# Varying an antibody Fv against a DUF2018 domain-containing protein

The site on this DUF2018 domain-containing protein mixes exposed nonpolar loop residues with acidic side chains on loops and helices. An antibody must cover the former without cutting the latter off from water or polar partners. All structures and effects described here come from computational prediction, not measurement.

Target: MITFNFDKEYTTTPYARNEEHDKEKNGKDFEENYLSKWINEKREVLIKVDNLELPFSDSFVDASFCKLIRQDKELFNKYIKIDDKTEDEKDLLNTIKEVLARQ

Starting Fv: VH: EVQLVESGGGLVKPGGSLRLSCAASGFTFSEYWMHWVRQTPEKRLEWVATIYKTGRYKYFPDSVKGRFTISRDNAKNSLYLQMNSLRAEDTAVYYCARGPDGYEPYLLFAMLVWGQGTTVTVSS VL: DIVMTQTPLSLSVTPGQPASISCKSSQRLNNDKVYSGLNWYLQKPGQSPQLLIYYVSNRFSGVPDRFSGSGSGTDFTLKISRVEAEDVGVYYCMQSTPGTSTFGGGTKVEIK

Modelled complex:
Amino acid sequence: MITFNFDKEYTTTPYARNEEHDKEKNGKDFEENYLSKWINEKREVLIKVDNLELPFSDSFVDASFCKLIRQDKELFNKYIKIDDKTEDEKDLLNTIKEVLARQ
Amino acid sequence: EVQLVESGGGLVKPGGSLRLSCAASGFTFSEYWMHWVRQTPEKRLEWVATIYKTGRYKYFPDSVKGRFTISRDNAKNSLYLQMNSLRAEDTAVYYCARGPDGYEPYLLFAMLVWGQGTTVTVSS
Amino acid sequence: DIVMTQTPLSLSVTPGQPASISCKSSQRLNNDKVYSGLNWYLQKPGQSPQLLIYYVSNRFSGVPDRFSGSGSGTDFTLKISRVEAEDVGVYYCMQSTPGTSTFGGGTKVEIK
């Protein structure tokens, strides 16, 4: 299992859905180049999050975590784990839950 | 009906402190970002503070950082601004403003609904 | 620090005629790396400010369609196709980057 420190390895400002708002660090990019890549490679990943400058936005989460969970929740949960120790992690998990409930 | 009512303004000497309050009603307060914005006597608008819906994230411009703190009590539908080490340049009408609930990314940090304001005067 | 410059400082308009307000930023907004919104607010005489336009061109709920926003990069414009008496007041542009917001100096619109 690989540990991925989101705030150190990706961004501290996960607010953009796609390249329209942030060309390099956005929900579409994270889904395509990190989450989907890890799942396709059958790589188990623990995502840790701390010291964010901004909370995850609904738009970022919708385009990344929630997109894949809606496609196949069991497959997502098999490879992707989000830690639940920091306040940033707890906020992310709650945001994922809220966004999924708004279909 | 959505309402934001500020209170706690007044006259204070330089170096003094004031605590502003904003009472919110007509919406689910705990779902929204909240802001403080001030308007100087010259009619300039200046952003003062922003707080996330849970209170976890707080933002300030350099002009007030370290002197002002923002807080919220979601159980009481109330927003607060603690202002310390006040200066003459802090003289303004202070507005409470409701931000987005996070559904629309284009509204990030927009001030969607504004209160009536409360006046702070810092003078010898 | 991003500086927002509005022109003109004041504008006197015959009722029913168009008005145009310019807002220029010291840096490009919505660049490759950072979200930067551009919003417009109106403060009518004796009132608190109200949101008109968010993210350059989107009208906020309840804003009449005679208001339109446009622009990109450093240059942004608010247009009122036909000014009405209720449109009198001070207009402010505002940029927002994550964790910071900056207002323009304001443009006063009057009826002549």
């Amino acid at each position: 299992m690989i540990t991925f420190n989101f705030d150190k390895e990706y961004t501290t400002t996960p607010y953009a859905r796609n390249e329209e708002h942030d060309k390099e660090k956005n929900g579409k990019d994270f889904e395509e180049n990190y989450l989907s890549k890890w799942i396709n490679e059958k790589r188990e990943v623990l995502i840790k999050v701390d010291n964010l400058e901004l909370p995850f936005s609904d738009s970022f989460v919708d385009a990344s975590f929630c997109k894949l969970i809606r496609q196949d929740k069991e497959l997502f949960n098999k490879y992707i784990k989000i830690d639940d120790k920091t306040e940033d992690e707890k906020d992310l998990l709650n945001t994922i839950k809220e966004v999924l409930a708004r279909q | 009906e959505v309402q934001l009512v500020e209170s706690g303004g007044g006259l204070v000497k330089p170096g003094g402190s004031l605590r502003l309050s904003c009472a919110a009603s007509g919406f689910t307060f705990s779902e929204y970002w909240m802001h403080w914005v001030r308007q100087t006597p010259e009619k300039r608008l200046e952003w003062v503070a922003t707080i996330y819906k849970t209170g976890r994230y707080k933002y300030f411009p350099d002009s007030v950082k370290g002197r002002f703190t923002i807080s919220r009590d979601n159980a009481k539908n109330s927003l607060y601004l603690q202002m310390n080490s006040l200066r003459a340049e802090d003289t303004a009408v202070y507005y409470c403003a409701r931000g987005p609930d996070g559904y629309e990314p284009y509204l990030l940090f927009a001030m969607l609904v504004w209160g009536q304001g409360t006046t702070v005067t810092v003078s010898s | 620090d991003i500086v927002m410059t509005q022109t003109p400082l004041s504008l006197s308009v015959t009722p029913g005629q168009p008005a145009s307000i310019s807002c220029k930023s010291s840096q490009r907004l919505n660049n490759d790396k950072v979200y930067s919104g551009l919003n417009w607010y109106l403060q009518k005489p004796g009132q608190s400010p109200q949101l008109l336009i968010y993210y350059v061109s989107n009208r906020f709920s309840g804003v009449p369609d005679r208001f339109s926003g446009s622009g990109s990069g450093t240059d942004f414009t608010l247009k009122i196709s036909r000014v009405e008496a209720e449109d009198v007041g001070v207009y402010y542009c505002m940029q927002s980057t994550p964790g910071t917001s900056t207002f323009g100096g304001g443009t006063k619109v009057e009826i002549k």

Numbering runs sequentially along each chain. Antibody residues are marked VH or VL, and all others belong to the target. Each mutant is made from the best design so far and ranked against it, and only improvements carry forward.

1. VH Y59H replaces a CDR-H2 tyrosine that hydrogen-bonds to the target's E53 backbone and rests against L54. Predicted affinity falls. Histidine keeps the hydrogen bond but loses L54, suggesting that the larger ring's nonpolar contact matters.

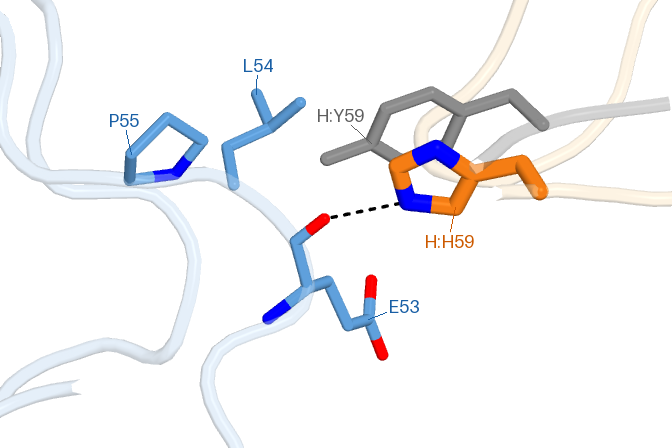
VH Y59H near target E53, L54 and P55, with the old side chain gray, the new one orange and target residues blue. The close-ups each come from a single predicted structure, whose polar contacts are dashed; a bond that most other predictions lack is treated as absent in the text.

2. VL K33L changes a CDR-L1 lysine lying against target E24. Predicted binding is about the same. Leucine also touches E24, so the positive charge seems dispensable.

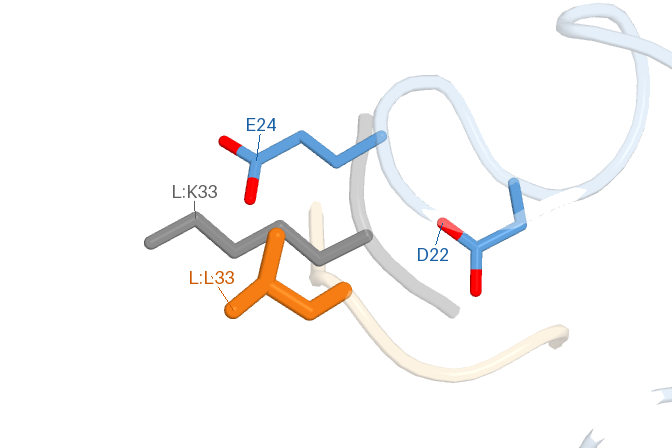
VL K33L near target D22 and E24.

3. VH F109L exchanges a CDR-H3 phenylalanine that contacts target L54. Predicted affinity holds steady. Leucine makes no persistent target contact, which implies that the ring contributes little.

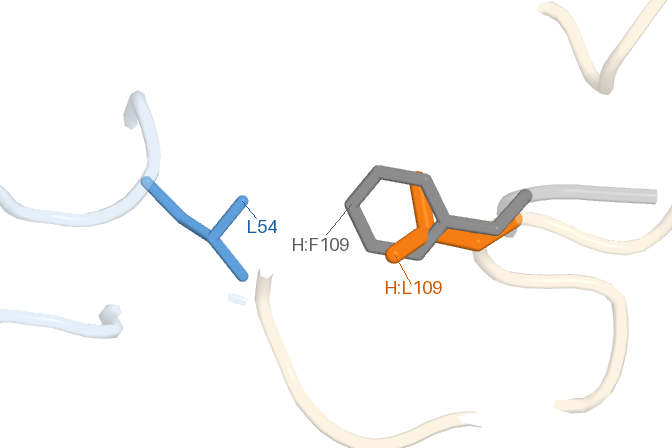
VH F109L beside target L54.

4. VH W33P substitutes the CDR-H1 tryptophan that sits against target P55. The result is a large predicted loss. Proline has no lasting contact with the target. Aromatic faces pair well with proline rings, so losing that pairing probably hurts, and the new residue may also strain the antibody backbone.

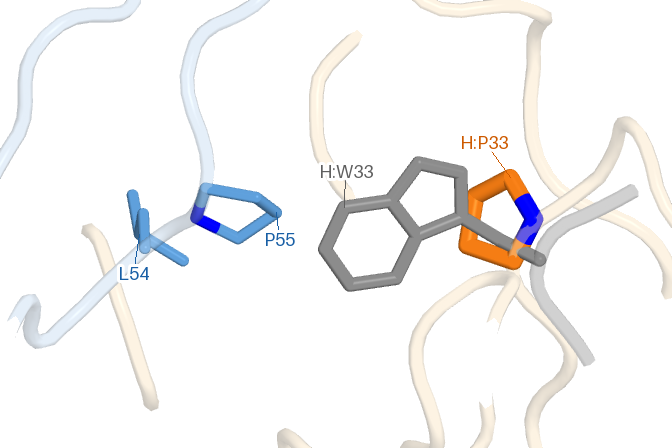
VH W33P near target L54 and P55.

5. VH G102P alters a CDR-H3 glycine that only grazes target D58 and S59. The mutant is expected to bind about equally well. Proline's contacts are just as faint, and the loop apparently tolerates its rigidity.

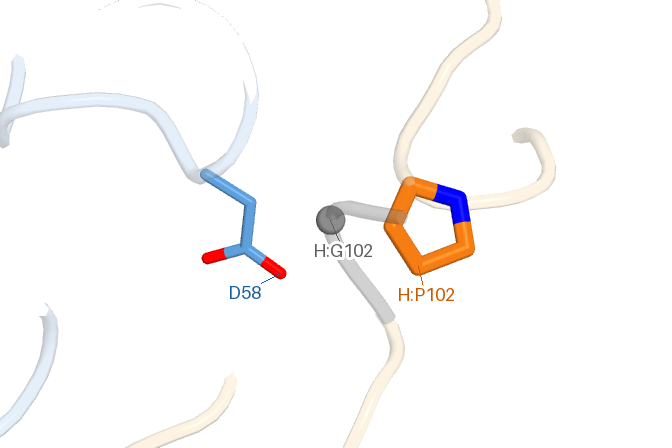
VH G102P beside target D58.

6. VH Y52K replaces a CDR-H2 tyrosine that touches target P55 and D91 and hydrogen-bonds to the latter. This is predicted to destabilize the complex severely. Lysine still reaches P55 and forms a salt bridge with D91, but its neighbors shift: VH R56 trades its D88 salt bridge for one with E87, VH Y57 loses L52, and VH K53 approaches the similarly charged R102. The new ion pair probably cannot make up for the missing ring and these rearrangements.

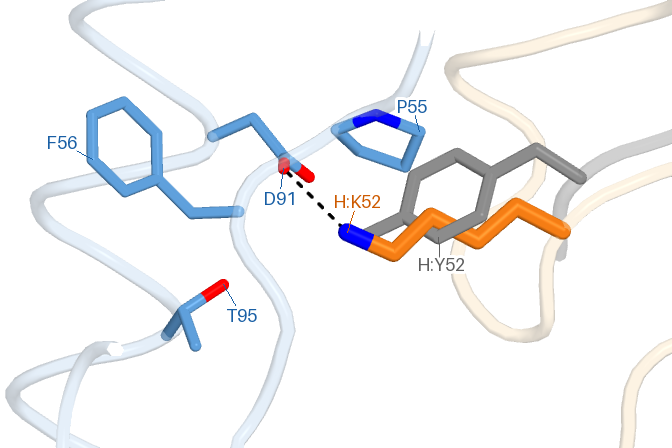
VH Y52K among target P55, F56, D91 and T95.

7. VH W33V puts a branched aliphatic residue in place of the tryptophan on target P55. Predicted binding is weaker. Valine finds no stable contact, and VH Y57 loses L52. Since neither valine nor proline holds P55, the tryptophan's reach is likely important.

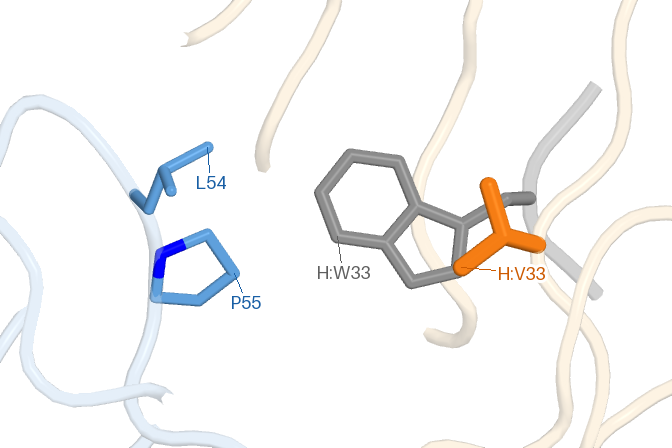
VH W33V near target L54 and P55.

8. VH Y59K changes the tyrosine that meets target L54 and the E53 backbone. This mutant is expected to be a weaker binder. Lysine lies along E53 and forms a salt bridge with it, while VH R56 gains one with D91. As with histidine, the L54 contact disappears, this time with the backbone hydrogen bond, and charge pairing apparently does not compensate.

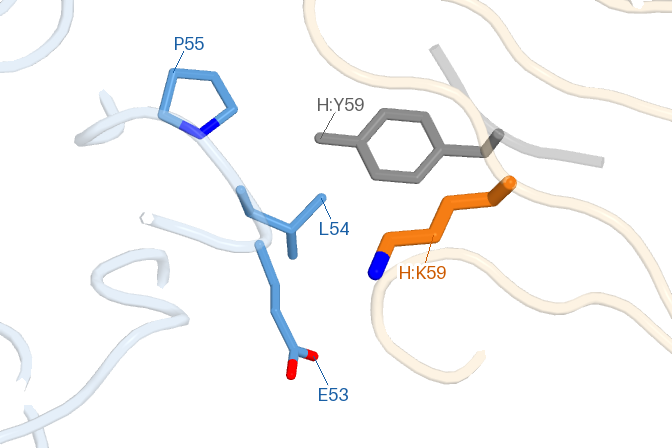
VH Y59K near target E53, L54 and P55.

9. VH Y106D exchanges a CDR-H3 tyrosine that leans on target H21. Predicted affinity rises, making this the best design so far. Aspartate hydrogen-bonds to H21. A compact polar partner may suit that histidine well enough to outweigh repulsion from nearby E20.

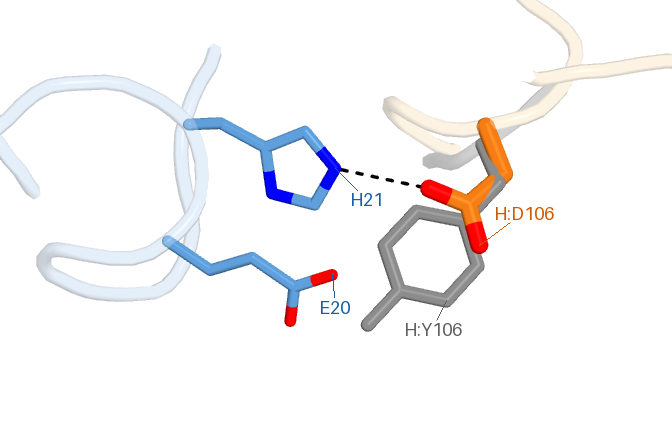
VH Y106D near target E20 and H21.

10. VH K53E reverses the charge of a CDR-H2 lysine that forms a salt bridge with target E98. The substitution is predicted to destabilize the complex. Glutamate now sits close to E98, probably turning attraction into repulsion.

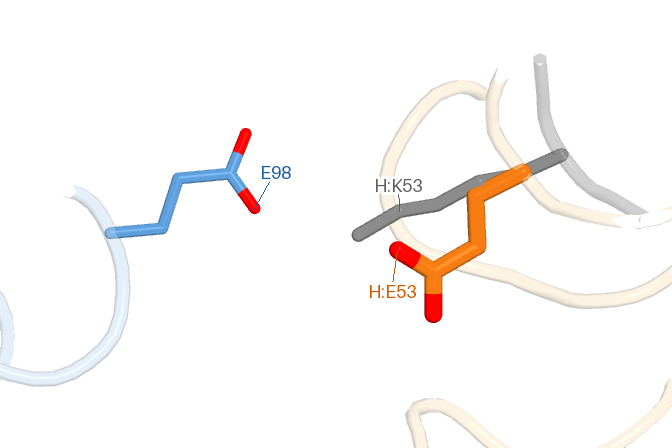
VH K53E beside target E98.

11. VH R56H and VL Y55T come together. The CDR-H2 arginine touches target E87 and pairs with the charge of D88, while the CDR-L2 tyrosine contacts and hydrogen-bonds to H21. Predicted binding is essentially unchanged. Histidine rests on D91 and hydrogen-bonds to it, threonine has no regular partner, and VH Y103 gains contact with R102. The substitutions could each be neutral or could offset one another.

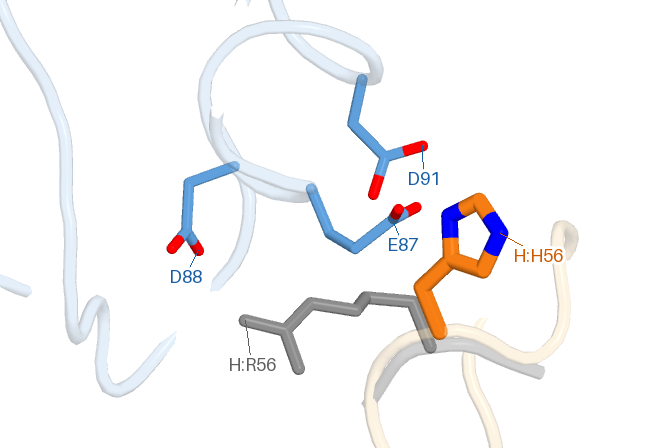
VH R56H near target E87, D88 and D91.

12. VH Y103L replaces a CDR-H3 tyrosine that, in the best design so far, contacts target Y15, P55, F56 and S57 and shares a backbone hydrogen bond with D58. A predicted loss follows. Leucine touches only R102, suggesting that it offers too little surface for this position.

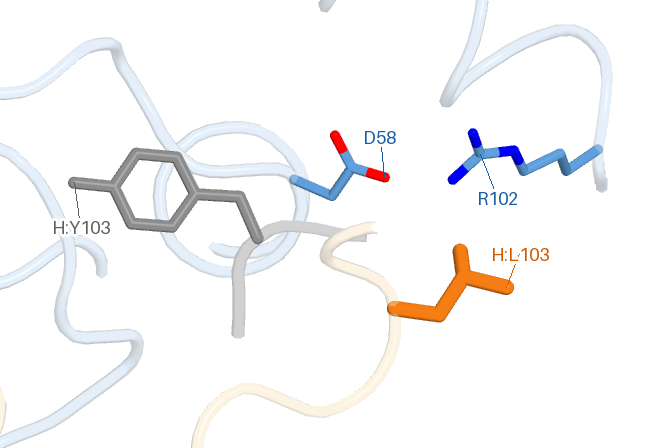
VH Y103L near target D58 and R102, with the old binder laid onto the new pose.

13. VH Y103W enlarges the same ring, which lies against target Y15 and the stretch from P55 to S57. Predicted binding is stronger, and the substitution joins VH Y106D in the best design so far. Tryptophan occupies a different patch, touching D58, S59, D62, V99 and R102, with hydrogen bonds to D58 and, through backbone, S59. Neighboring VH G102 gains backbone hydrogen bonds with D58 and S59. The indole, broad yet able to donate a hydrogen bond, probably helps seat the loop on this partly polar surface.

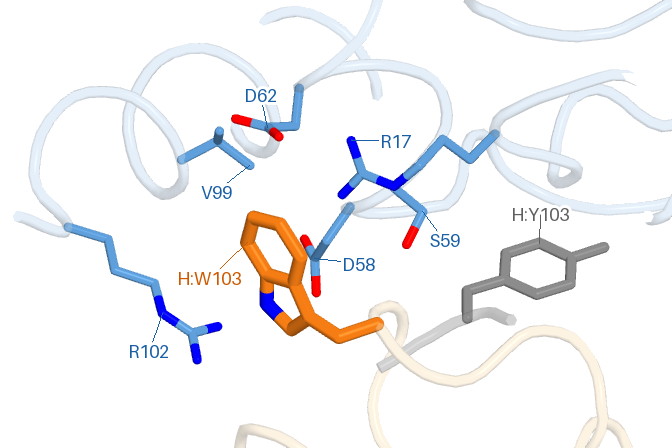
VH Y103W among target R17, D58, S59, D62, V99 and R102, with the old binder laid onto the new pose.

14. VL V34W changes a CDR-L1 valine that touches target Y15 and H21 and bonds to H21 backbone to backbone. There is no clear predicted gain or loss. Tryptophan contacts T13 instead, and VH W103 no longer fits closely against S59. The contacts gained and lost may roughly balance.

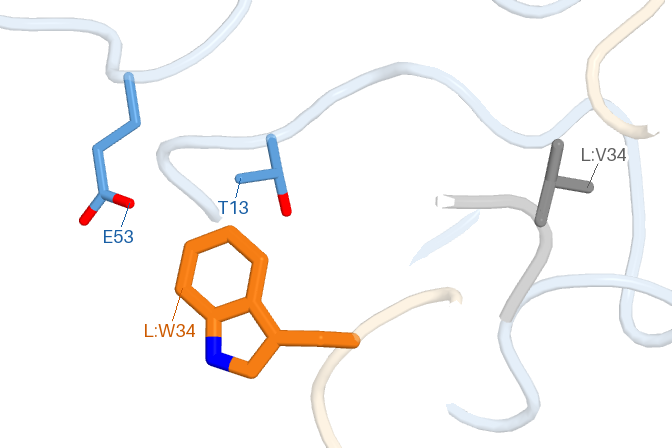
VL V34W near target T13 and E53, with the old binder laid onto the new pose.

15. VH Y52L substitutes the CDR-H2 tyrosine, which now contacts just P55 on the target. Predicted affinity falls sharply. Leucine retains that contact, but VH W33 loses P55, VH K53 loses its E98 salt bridge, and VH G102 gives up a hydrogen bond to D58. New contacts from VH P105, VL Y35 and VL Y55 apparently do not compensate. Together with the lysine mutant, this suggests that an aromatic ring here supports the surrounding interface.

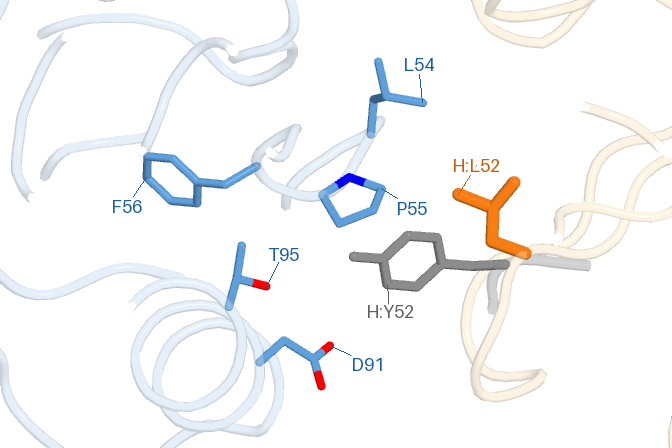
VH Y52L among target L54, P55, F56, D91 and T95.

16. VH Y52W and VH D106H change both the tyrosine on target P55 and the aspartate hydrogen-bonded to H21. The pair is predicted to stabilize the complex, and both carry forward. Tryptophan spans P55 and D91, while histidine lies against H21. VH R56, VH Y57 and VH P105 add contacts with D88, E53 and S59, respectively, although VH W103 eases away from S59. The larger aromatic face plausibly helps, but neither substitution can be credited alone.

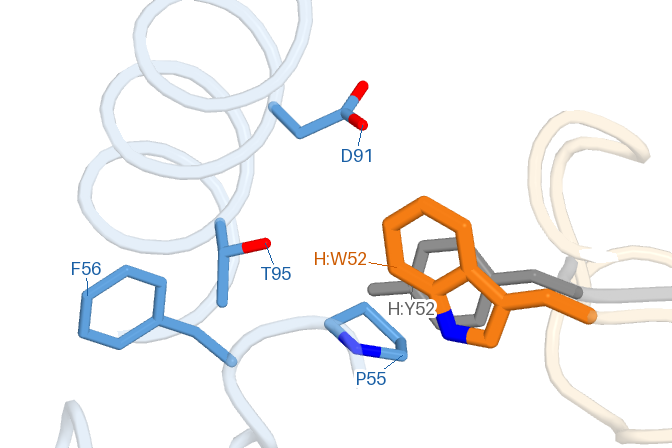
VH Y52W among target P55, F56, D91 and T95.

17. VH R56H, now on its own, replaces an arginine that touches target E87 and D88 and forms salt bridges with D88 and D91. Predicted affinity stays about level, so arginine remains. Histidine contacts and hydrogen-bonds to E87, while VH W52 and VH T54 gain hydrogen bonds to D91. These bonds may stand in for the lost salt bridges.

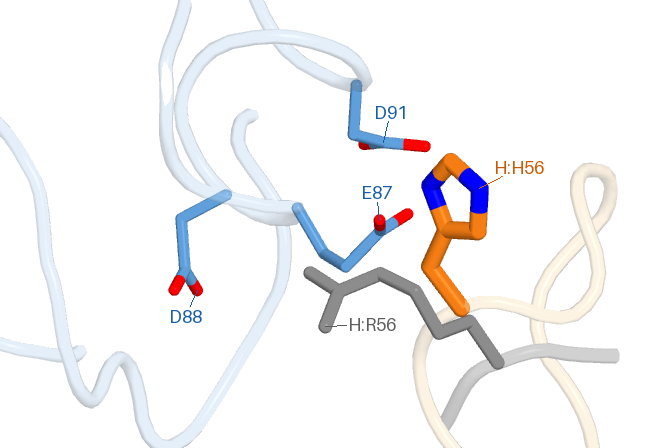
VH R56H near target E87, D88 and D91.

The best design overall is mutant 16, which differs from the start by VH Y52W, VH Y103W and VH Y106H. It is expected to be a much stronger binder than the starting Fv, and its interface is modelled with confidence.

Final Fv: VH: EVQLVESGGGLVKPGGSLRLSCAASGFTFSEYWMHWVRQTPEKRLEWVATIWKTGRYKYFPDSVKGRFTISRDNAKNSLYLQMNSLRAEDTAVYYCARGPDGWEPHLLFAMLVWGQGTTVTVSS VL: DIVMTQTPLSLSVTPGQPASISCKSSQRLNNDKVYSGLNWYLQKPGQSPQLLIYYVSNRFSGVPDRFSGSGSGTDFTLKISRVEAEDVGVYYCMQSTPGTSTFGGGTKVEIK

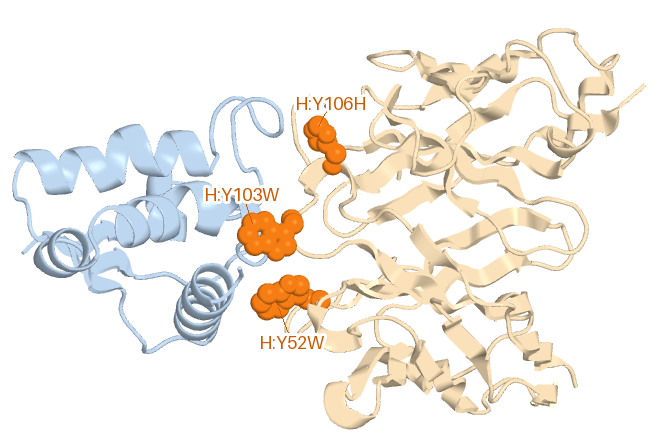
The final complex, with the target pale blue, the binder pale orange and side chains that differ from the start as orange spheres.

Against this target, the predictions favor aromatic side chains around the L54 and P55 loop: tryptophan at VH 33, tryptophan or tyrosine at VH 52, and tyrosine at VH 59. They also favor tryptophan at VH 103, against the surface from D58 to R102, and lysine at VH 53, opposite E98. Beside target H21, a smaller polar residue appears to suit VH 106, with aspartate supported on its own and histidine only in combination. VH 56, VH 102, VH 109, VL 33 and VL 34 tolerate the substitutions tried, though VH 102 is tested only before its backbone hydrogen bonds form. The predictions argue against an acid facing E98 and against trading the central aromatic rings for smaller side chains or lysine, even when the trade brings a salt bridge.